# Nanobody variants against Dnd system-associated protein 4

The target is Dnd system-associated protein 4 from Cyanobacteriota: MAVHRIRIAKEHGNLVQALTTGKESKGAFETYADVIIFAAAYGEKHERYVPISSGISKDPAPISLEIFLSRGYEWVIKLIAIAHSQDPTILSPYDAEAQRQRLLLIEGLANGGLELLEDELRGAVDYSDRLLLILNQERFPISQPPPDFDLTRFL

The starting nanobody, numbered sequentially along its chain, is: EVQLVESGGGLVQPGRSLTLSCAASGFRLNFGSRGWYRQAPGKQRELVAAIAEGETTYADSVKGRFTISRDNAKNSIYLQMNSLRPEDTALYYCAKDRLFSLERMKKLKPQYWGQGTQVTVSS

Folding the sequences together gives this model.
């Protein structure tokens, strides 16, 4: 059975809505698909994969692959997939099984990332500011400054 | 580094039950297929049971008697073996593939294998 849609667990629907720009929200992301891809990358970075085990969200409803492709996320999905599988057959554009694998992986990583973000954003006044803080911690952990590059080895 | 470690094998009488366990370590994600294979002396290795994202498959010879299950929190899979028969005697291997592909499991193509645990069924 081919997988054509990415589903969000029921418990994360409100967070996805809150992270998306709208009349009632100061979300940092333009669309639900943007939030889902960010959450999938966050889950991949933190090694958190959570498959759907109970109810799915009705808002956002399951989102078709075509929406992600139209927003230019094909390469992001494939890069996440190859980083995990370490098997280049997962990149095949015409293999329905490869597509199914990529979508199941993104779905589980997105829900895993949303689970982590629920904890990180609890009580935040401005999600955009808090997301920036999270991203800075990912680049430069407090206990591990960026390594110096020593050009003398190349002269 | 990836490791699969089986346990729970032993000597049992016909009609009794055993539970095999396989703990996996060194994987970044609990994603992909897992399964149990067995190899009796003088025979080819065969798939016993596999699980991939909520789909399962079993060898015909064990349907109704064996059940595969997984515990994501412990990164482990299990094989519950009921109504054991002498022909179930074999070295049982745990295996894992990074893809959700029961087809790869059926073709004996999983990427990672354990060392095996012996199950002997005799009176």
């Amino acid at each position: 059975m081919a997988v054509h849609r990415i589903r969000i667990a029921k418990e994360h629907g409100n967070l996805v809505q809150a992270l998306t720009t709208g009349k009632e929200s100061k979300g940092a992301f333009e669309t639900y698909a943007d939030v889902i891809i960010f959450a999938a990358a966050y889950g991949e970075k933190h090694e958190r994969y959570v498959p759907i085990s109970s109810g799915i969200s009705k808002d956002p409803a399951p989102i078709s692959l075509e929406i992600f492709l139209s927003r230019g996320y094909e390469w992001v999905i494939k890069l996440i997939a190859i980083a995990h599988s370490q098997d280049p057959t997962i990149l095949s554009p015409y293999d329905a099984e490869a597509q199914r694998q990529r979508l199941l992986l993104i779905e589980g990583l997105a829900n895993g990332g949303l689970e982590l973000l629920e904890d990180e954003l609890r009580g935040a006044v401005d999600y955009s500011d808090r997301l920036l803080l999270i991203l800075n911690q990912e680049r430069f952990p407090i206990s591990q400054p960026p390594p110096d590059f020593d050009l003398t080895r190349f002269l | 580094e990836v490791q699969l470690v089986e346990s729970g094998g032993g000597l049992v009488q016909p009609g009794r039950s055993l539970t095999l366990s396989c703990a996996a370590s060194g994987f970044r994600l609990n994603f992909g297929s897992r399964g149990w294979y067995r190899q009796a002396p003088g025979k080819q290795r065969e798939l016993v049971a596999a699980i991939a994202e909520g789909e399962t498959t079993y060898a015909d010879s064990v349907k109704g008697r064996f059940t595969i299950s997984r515990d994501n929190a412990k990164n482990s899979i299990y094989l519950q073996m009921n109504s054991l028969r002498p022909e179930d005697t074999a070295l049982y291997y745990c295996a894992k593939d990074r893809l959700f592909s029961l087809e790869r499991m059926k073709k004996l193509k999983p990427q990672y294998w354990g060392q095996g645990t012996q199950v002997t069924v005799s009176s």

All structures and binding effects described here are computed rather than measured.

## E55D/R98S/L99R

This mutant ranks lower than the starting design, our first template. In the template's CDR3, R98 hydrogen-bonds to the backbone of target H84 and L99 rests against target Q101, while E55 in CDR2 makes no lasting contact. The mutant cannot be placed reliably, so the three effects stay unresolved.

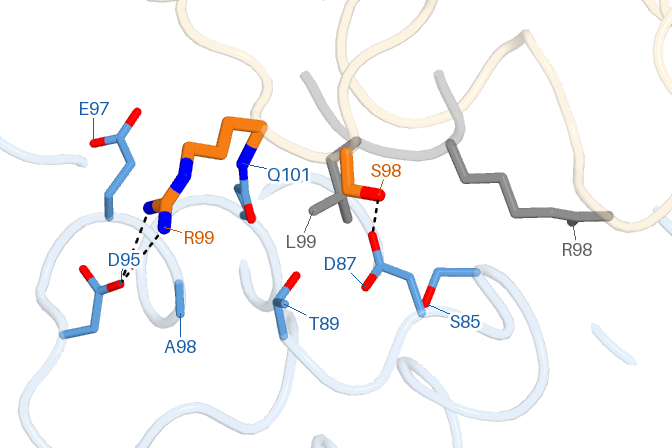
L99R and R98S near target S85, D87 and Q101, with old side chains gray, new ones orange and target residues blue. Throughout, dashed lines are the polar contacts of just the one model drawn; the text counts only contacts that most of the models share.

## F31I

F31I is predicted to bind far better and becomes the template. The CDR1 phenylalanine touches target Y49, H84, L104 and L105, whereas isoleucine keeps only Y49 and H84. Meanwhile binder R28 gains contacts with target E44 and the K45 backbone, and binder R98 settles against target H84. The smaller side chain may let its neighbours seat more closely.

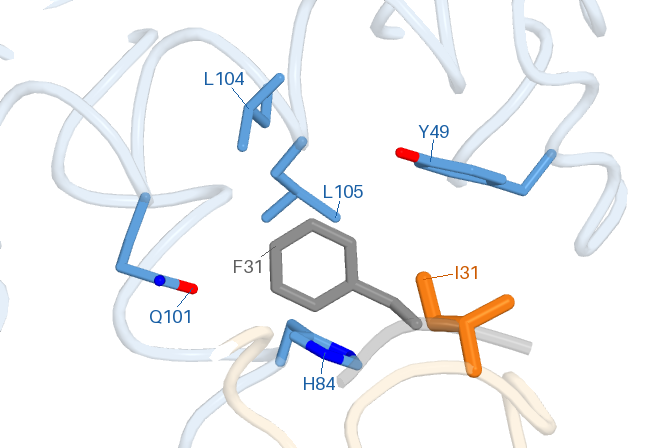
F31I among target Y49, H84, L104 and L105.

## I31H/R98Y/L99N

The modelled interaction gets much weaker, with no dependable binding geometry. In the template, I31 lies against target Y49 and H84, R98 bonds to target H84, and L99 meets target S85 and I90. Making two hydrophobic positions polar is plausibly costly, though the tyrosine may contribute too.

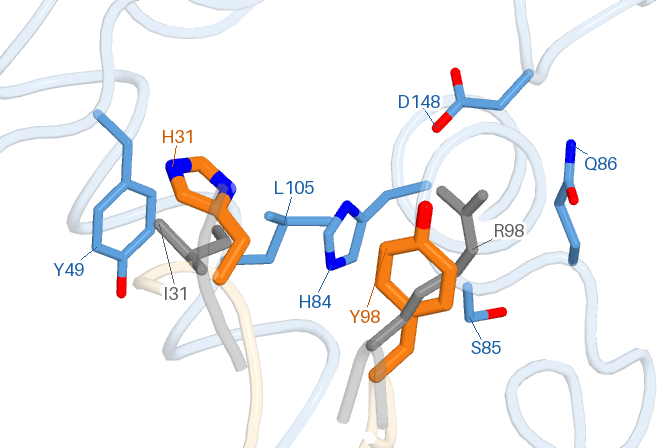
R98Y and I31H laid onto the template's pose, near target Y49, H84 and S85.

## L99W

L99W ranks about the same and is not kept. Where leucine touches target S85 and I90, the larger indole spreads across D87, I90, E97 and Q101 and hydrogen-bonds to D87. However, binder R28 loses its hold on target E44, which may cancel the gain.

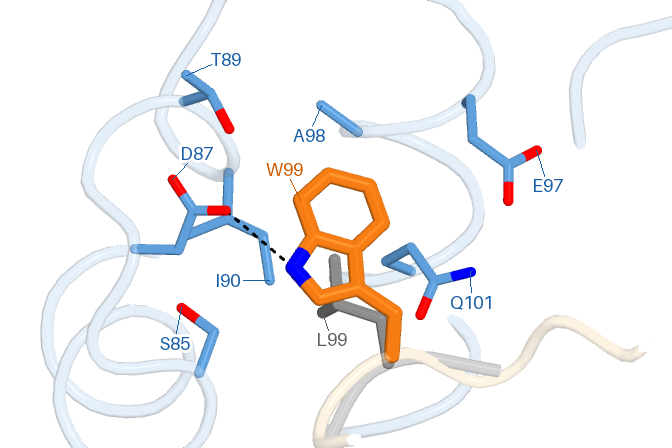
L99W beside target D87, I90, E97 and Q101.

## S101A

Alanine here is predicted to bind far worse, and its complex is uncertain. Binder S101 only grazes target E97 and Q101, so the contacts do not explain the loss. Its hydroxyl may help shape CDR3.

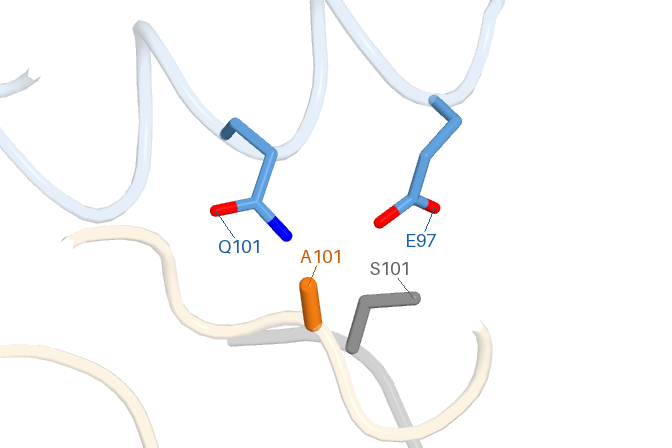
S101A near target E97 and Q101.

## F100M

With F100M the modelled interaction weakens. The phenylalanine ring sits against target Y49, Q101 and L104, while its backbone bonds to target R100 and Q101. Methionine reaches L104 and L105 but gives up Y49 and the R100 bond, suggesting that a flexible chain anchors the loop less well than a flat ring.

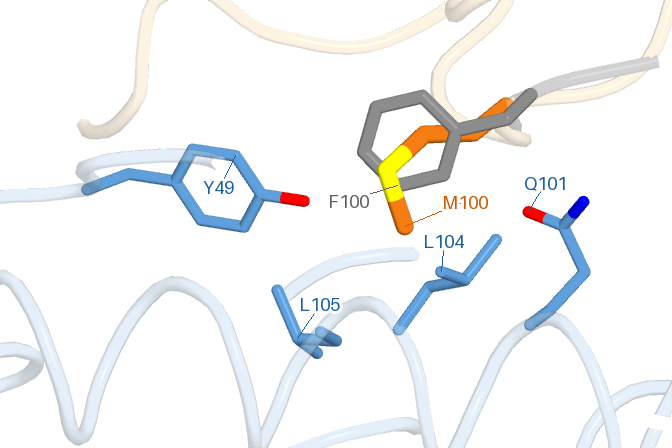
F100M among target Y49, Q101, L104 and L105.

## F100Q

Glutamine also ranks lower. It keeps the contact with target Y49 and the bond to Q101 but leaves L104, and binder R28 and L29 shed contacts as well. A polar amide is probably a poor partner for the target's leucine.

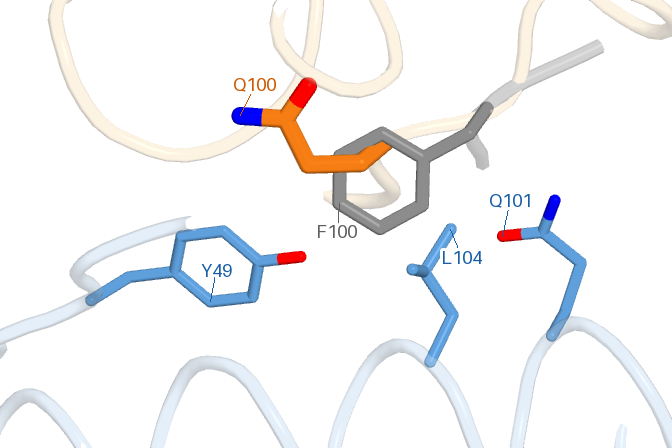
F100Q beside target Y49, Q101 and L104.

## S101L

This mutant ranks far lower and finds no convincing position on the target. Leucine could crowd target E97 and Q101, which serine only brushes, but crowding cannot account for alanine. Losing the small polar side chain is the likelier common cause.

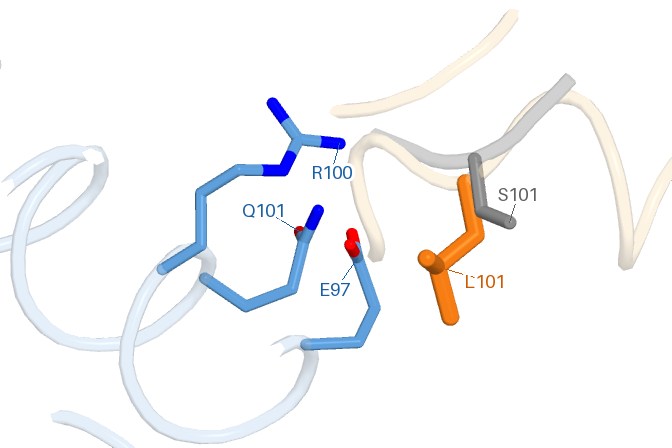
S101L near target E97, R100 and Q101.

## R28H

R28H is predicted to bind far worse, leaving the arrangement of the complex unresolved. This CDR1 arginine forms salt bridges with target E44 and E47 and bonds to the backbone of E44 and K45. Histidine, shorter and mostly neutral, presumably cannot serve that acidic patch.

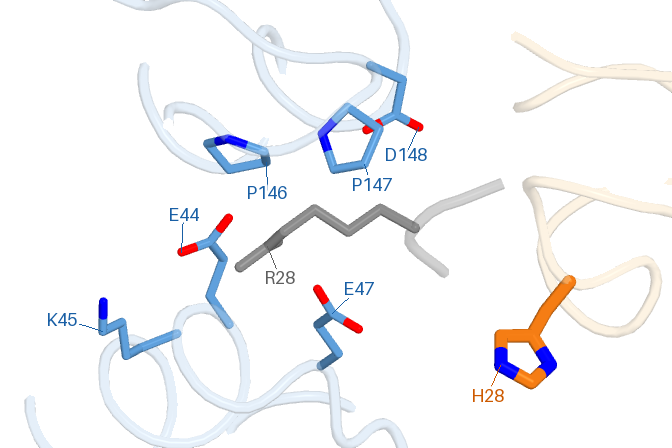
R28H laid onto the template's pose, near target E44, K45 and E47.

## I31H/R98H/L99T

Together these mutations rank far lower, and no reliable complex emerges. They replace the binder side chains that cover target Y49, H84 through Q86, and I90. As with I31H/R98Y/L99N, lost hydrophobic surface is a reasonable suspect, but no single mutation can be blamed.

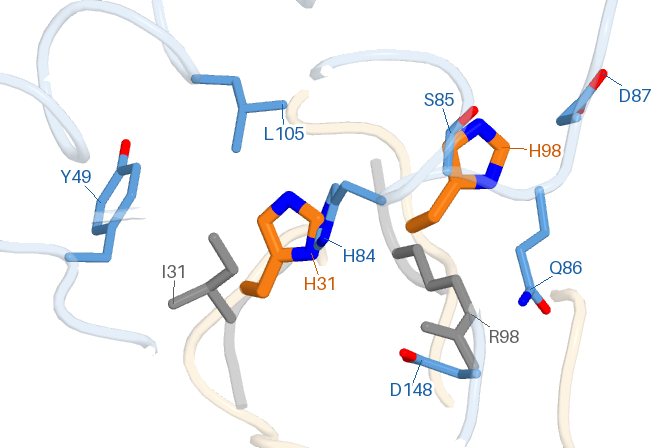
R98H and I31H laid onto the template's pose, near target Y49, H84 and Q86.

## R98N/L99W/L108G

This combination is predicted to bind better and becomes the template. Binder N98 keeps arginine's bond to the target H84 backbone and adds one to the S85 backbone, a job that suits a short amide. W99 bonds to target S85 and covers I90, E97, A98 and Q101. Binder position 108 makes no lasting contact either way. L99W alone made little difference, so the gain seems to need at least one of its companions.

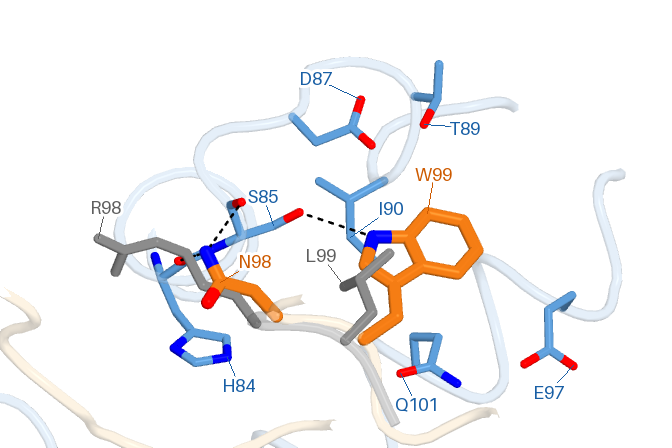
L99W and R98N beside target H84, S85, I90, E97 and Q101.

## R34M/E53G/G54D

The modelled interaction gets weaker. Of the original binder residues only E53 even grazes the target, at P51, and none of the replacements engages it. Binder N30 and I31 gain contacts, but R28 loses its salt bridges to target E44 and E47, so the cost may be indirect.

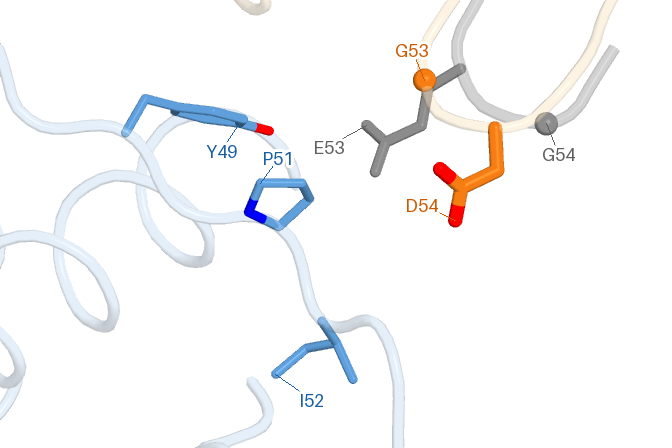
E53G and G54D near target Y49, P51 and I52.

## E53L

E53L ranks higher and is carried into the template. Glutamate only skims target P51, whereas leucine reaches target L104, which binder F100 also touches. CDR2 thus appears to extend the hydrophobic contact. Binder R28 also regains close contact with target E44, although F100 slips off target L105.

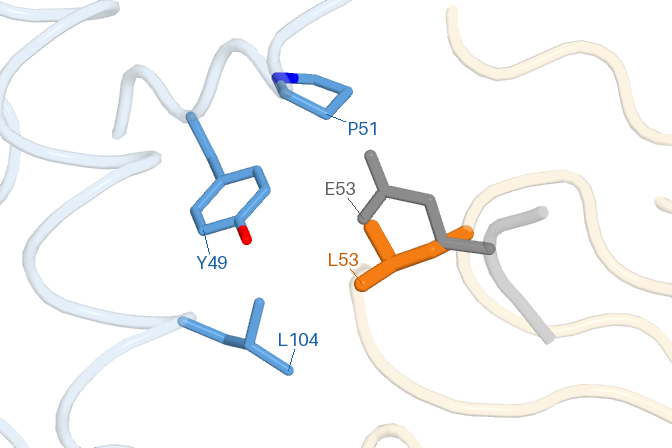
E53L beside target Y49, P51 and L104.

## W99R

Arginine at this position is predicted to bind far worse. It makes a salt bridge with target D87 and a hydrogen bond to T89, but abandons tryptophan's bond to S85 and its coverage of I90, E97 and A98. The new charge pair apparently cannot repay the loss of that broad ring surface.

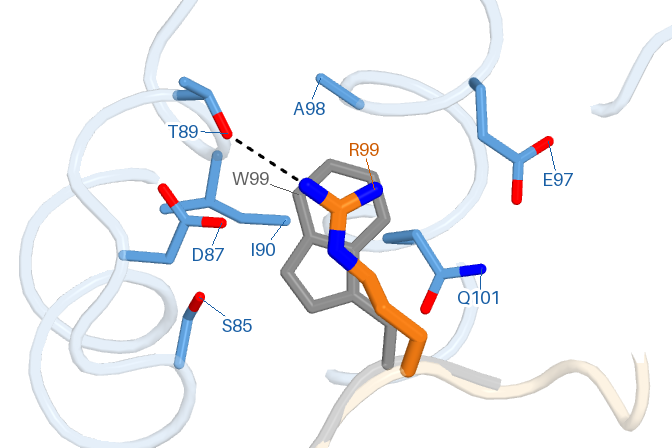
W99R among target D87, T89, I90, E97 and Q101.

## L29F/N98S/Q111T

This mutant ranks far lower. Binder F29 retains leucine's contacts with target E47, H84 and L109 and adds Y49. However, S98 loses asparagine's bonds to the target H84 and S85 backbone, and T111 and W99 no longer bond to target S85. That dismantled network is the likeliest cause, though the mutations are not separated.

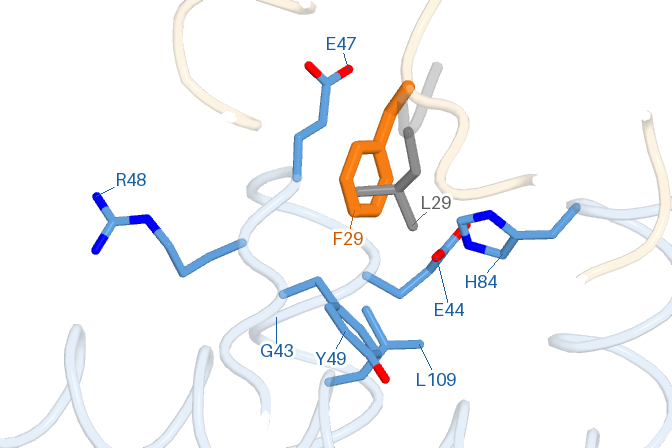
L29F among target E47, Y49, H84 and L109.

## R28Y/N98H/F100M

Here the modelled interaction becomes much weaker. Binder Y28 hydrogen-bonds to target E44 but cannot form salt bridges, H98 lacks the bond to the target S85 backbone, and M100 loses the bond to target R100. Binder E103 also ends up near the like-charged target E97. Several penalties probably add together.

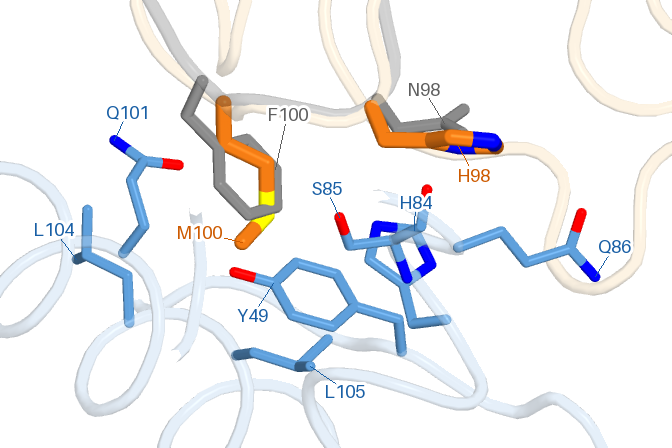
F100M and N98H near target Y49, H84, S85 and L104.

## Q111Y

Q111Y leaves the ranking essentially unchanged, so the template stays. Tyrosine trades glutamine's bond to the target S85 backbone for contact with Q86, to which binder Y112 now bonds. Binder N98 also lets go of S85, and the gains and losses seem to balance.

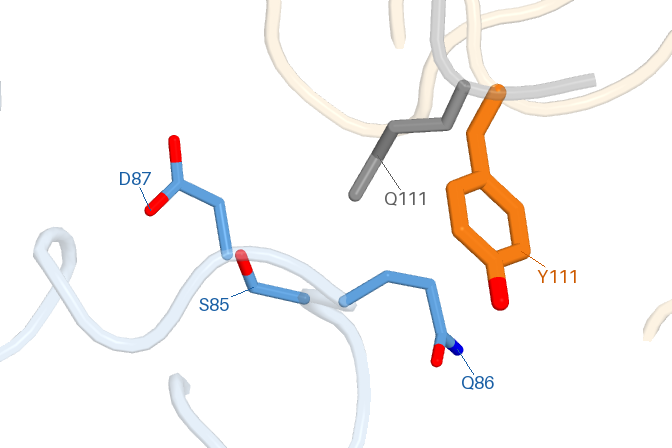
Q111Y beside target S85, Q86 and D87.

## L29R

L29R is predicted to bind far worse. Arginine gains a salt bridge to target E44 and still touches E47 and L109, but loses H84. Despite the nearby acids, this site probably prefers a nonpolar side chain between target H84 and L109.

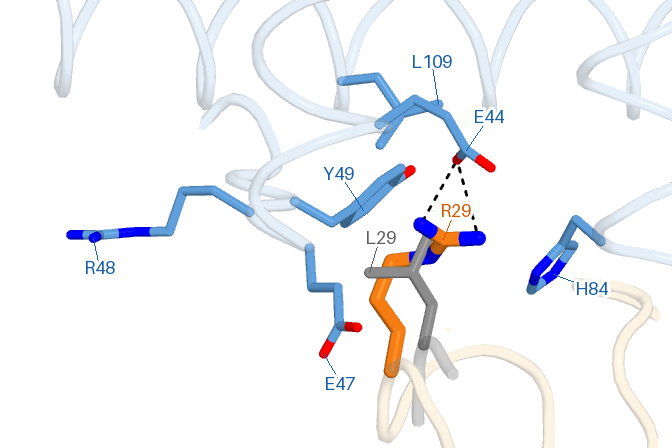
L29R among target E44, E47, H84 and L109.

## The final design and what the target favors

The best design is F31I/E53L/R98N/L99W/L108G, which ranks far higher than the start and has a moderately confident predicted interface.

Its sequence is: EVQLVESGGGLVQPGRSLTLSCAASGFRLNIGSRGWYRQAPGKQRELVAAIALGETTYADSVKGRFTISRDNAKNSIYLQMNSLRPEDTALYYCAKDNWFSLERMKKGKPQYWGQGTQVTVSS

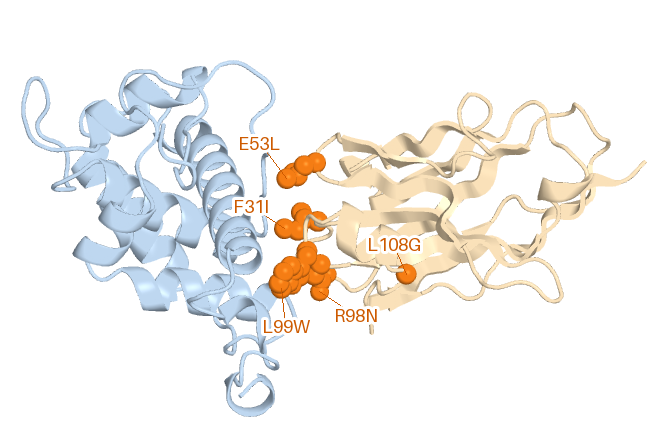
The final complex, with the target pale blue, the binder pale orange and side chains that differ from the start as orange spheres.

In CDR1, the predictions favor arginine at 28 to meet target E44 and E47, leucine at 29 against target H84 and L109, and isoleucine over phenylalanine at 31 beside target Y49. Around target L104 they favor hydrophobic partners, with leucine at binder position 53 and phenylalanine at 100.

Elsewhere in CDR3, they favor tryptophan at 99 across target I90 and the helix bearing E97 and Q101. It does best alongside N98 and G108, whose separate contributions are unknown. The amides of binder N98 and Q111 suit the target backbone around S85, although 111 tolerates tyrosine, and binder R104 pairs with target D87.

The predictions argue against removing the binder's charge at 28, replacing its serine at 101 with a nonpolar residue, or putting arginine at 29 or 99, where a new salt bridge comes at the expense of close packing.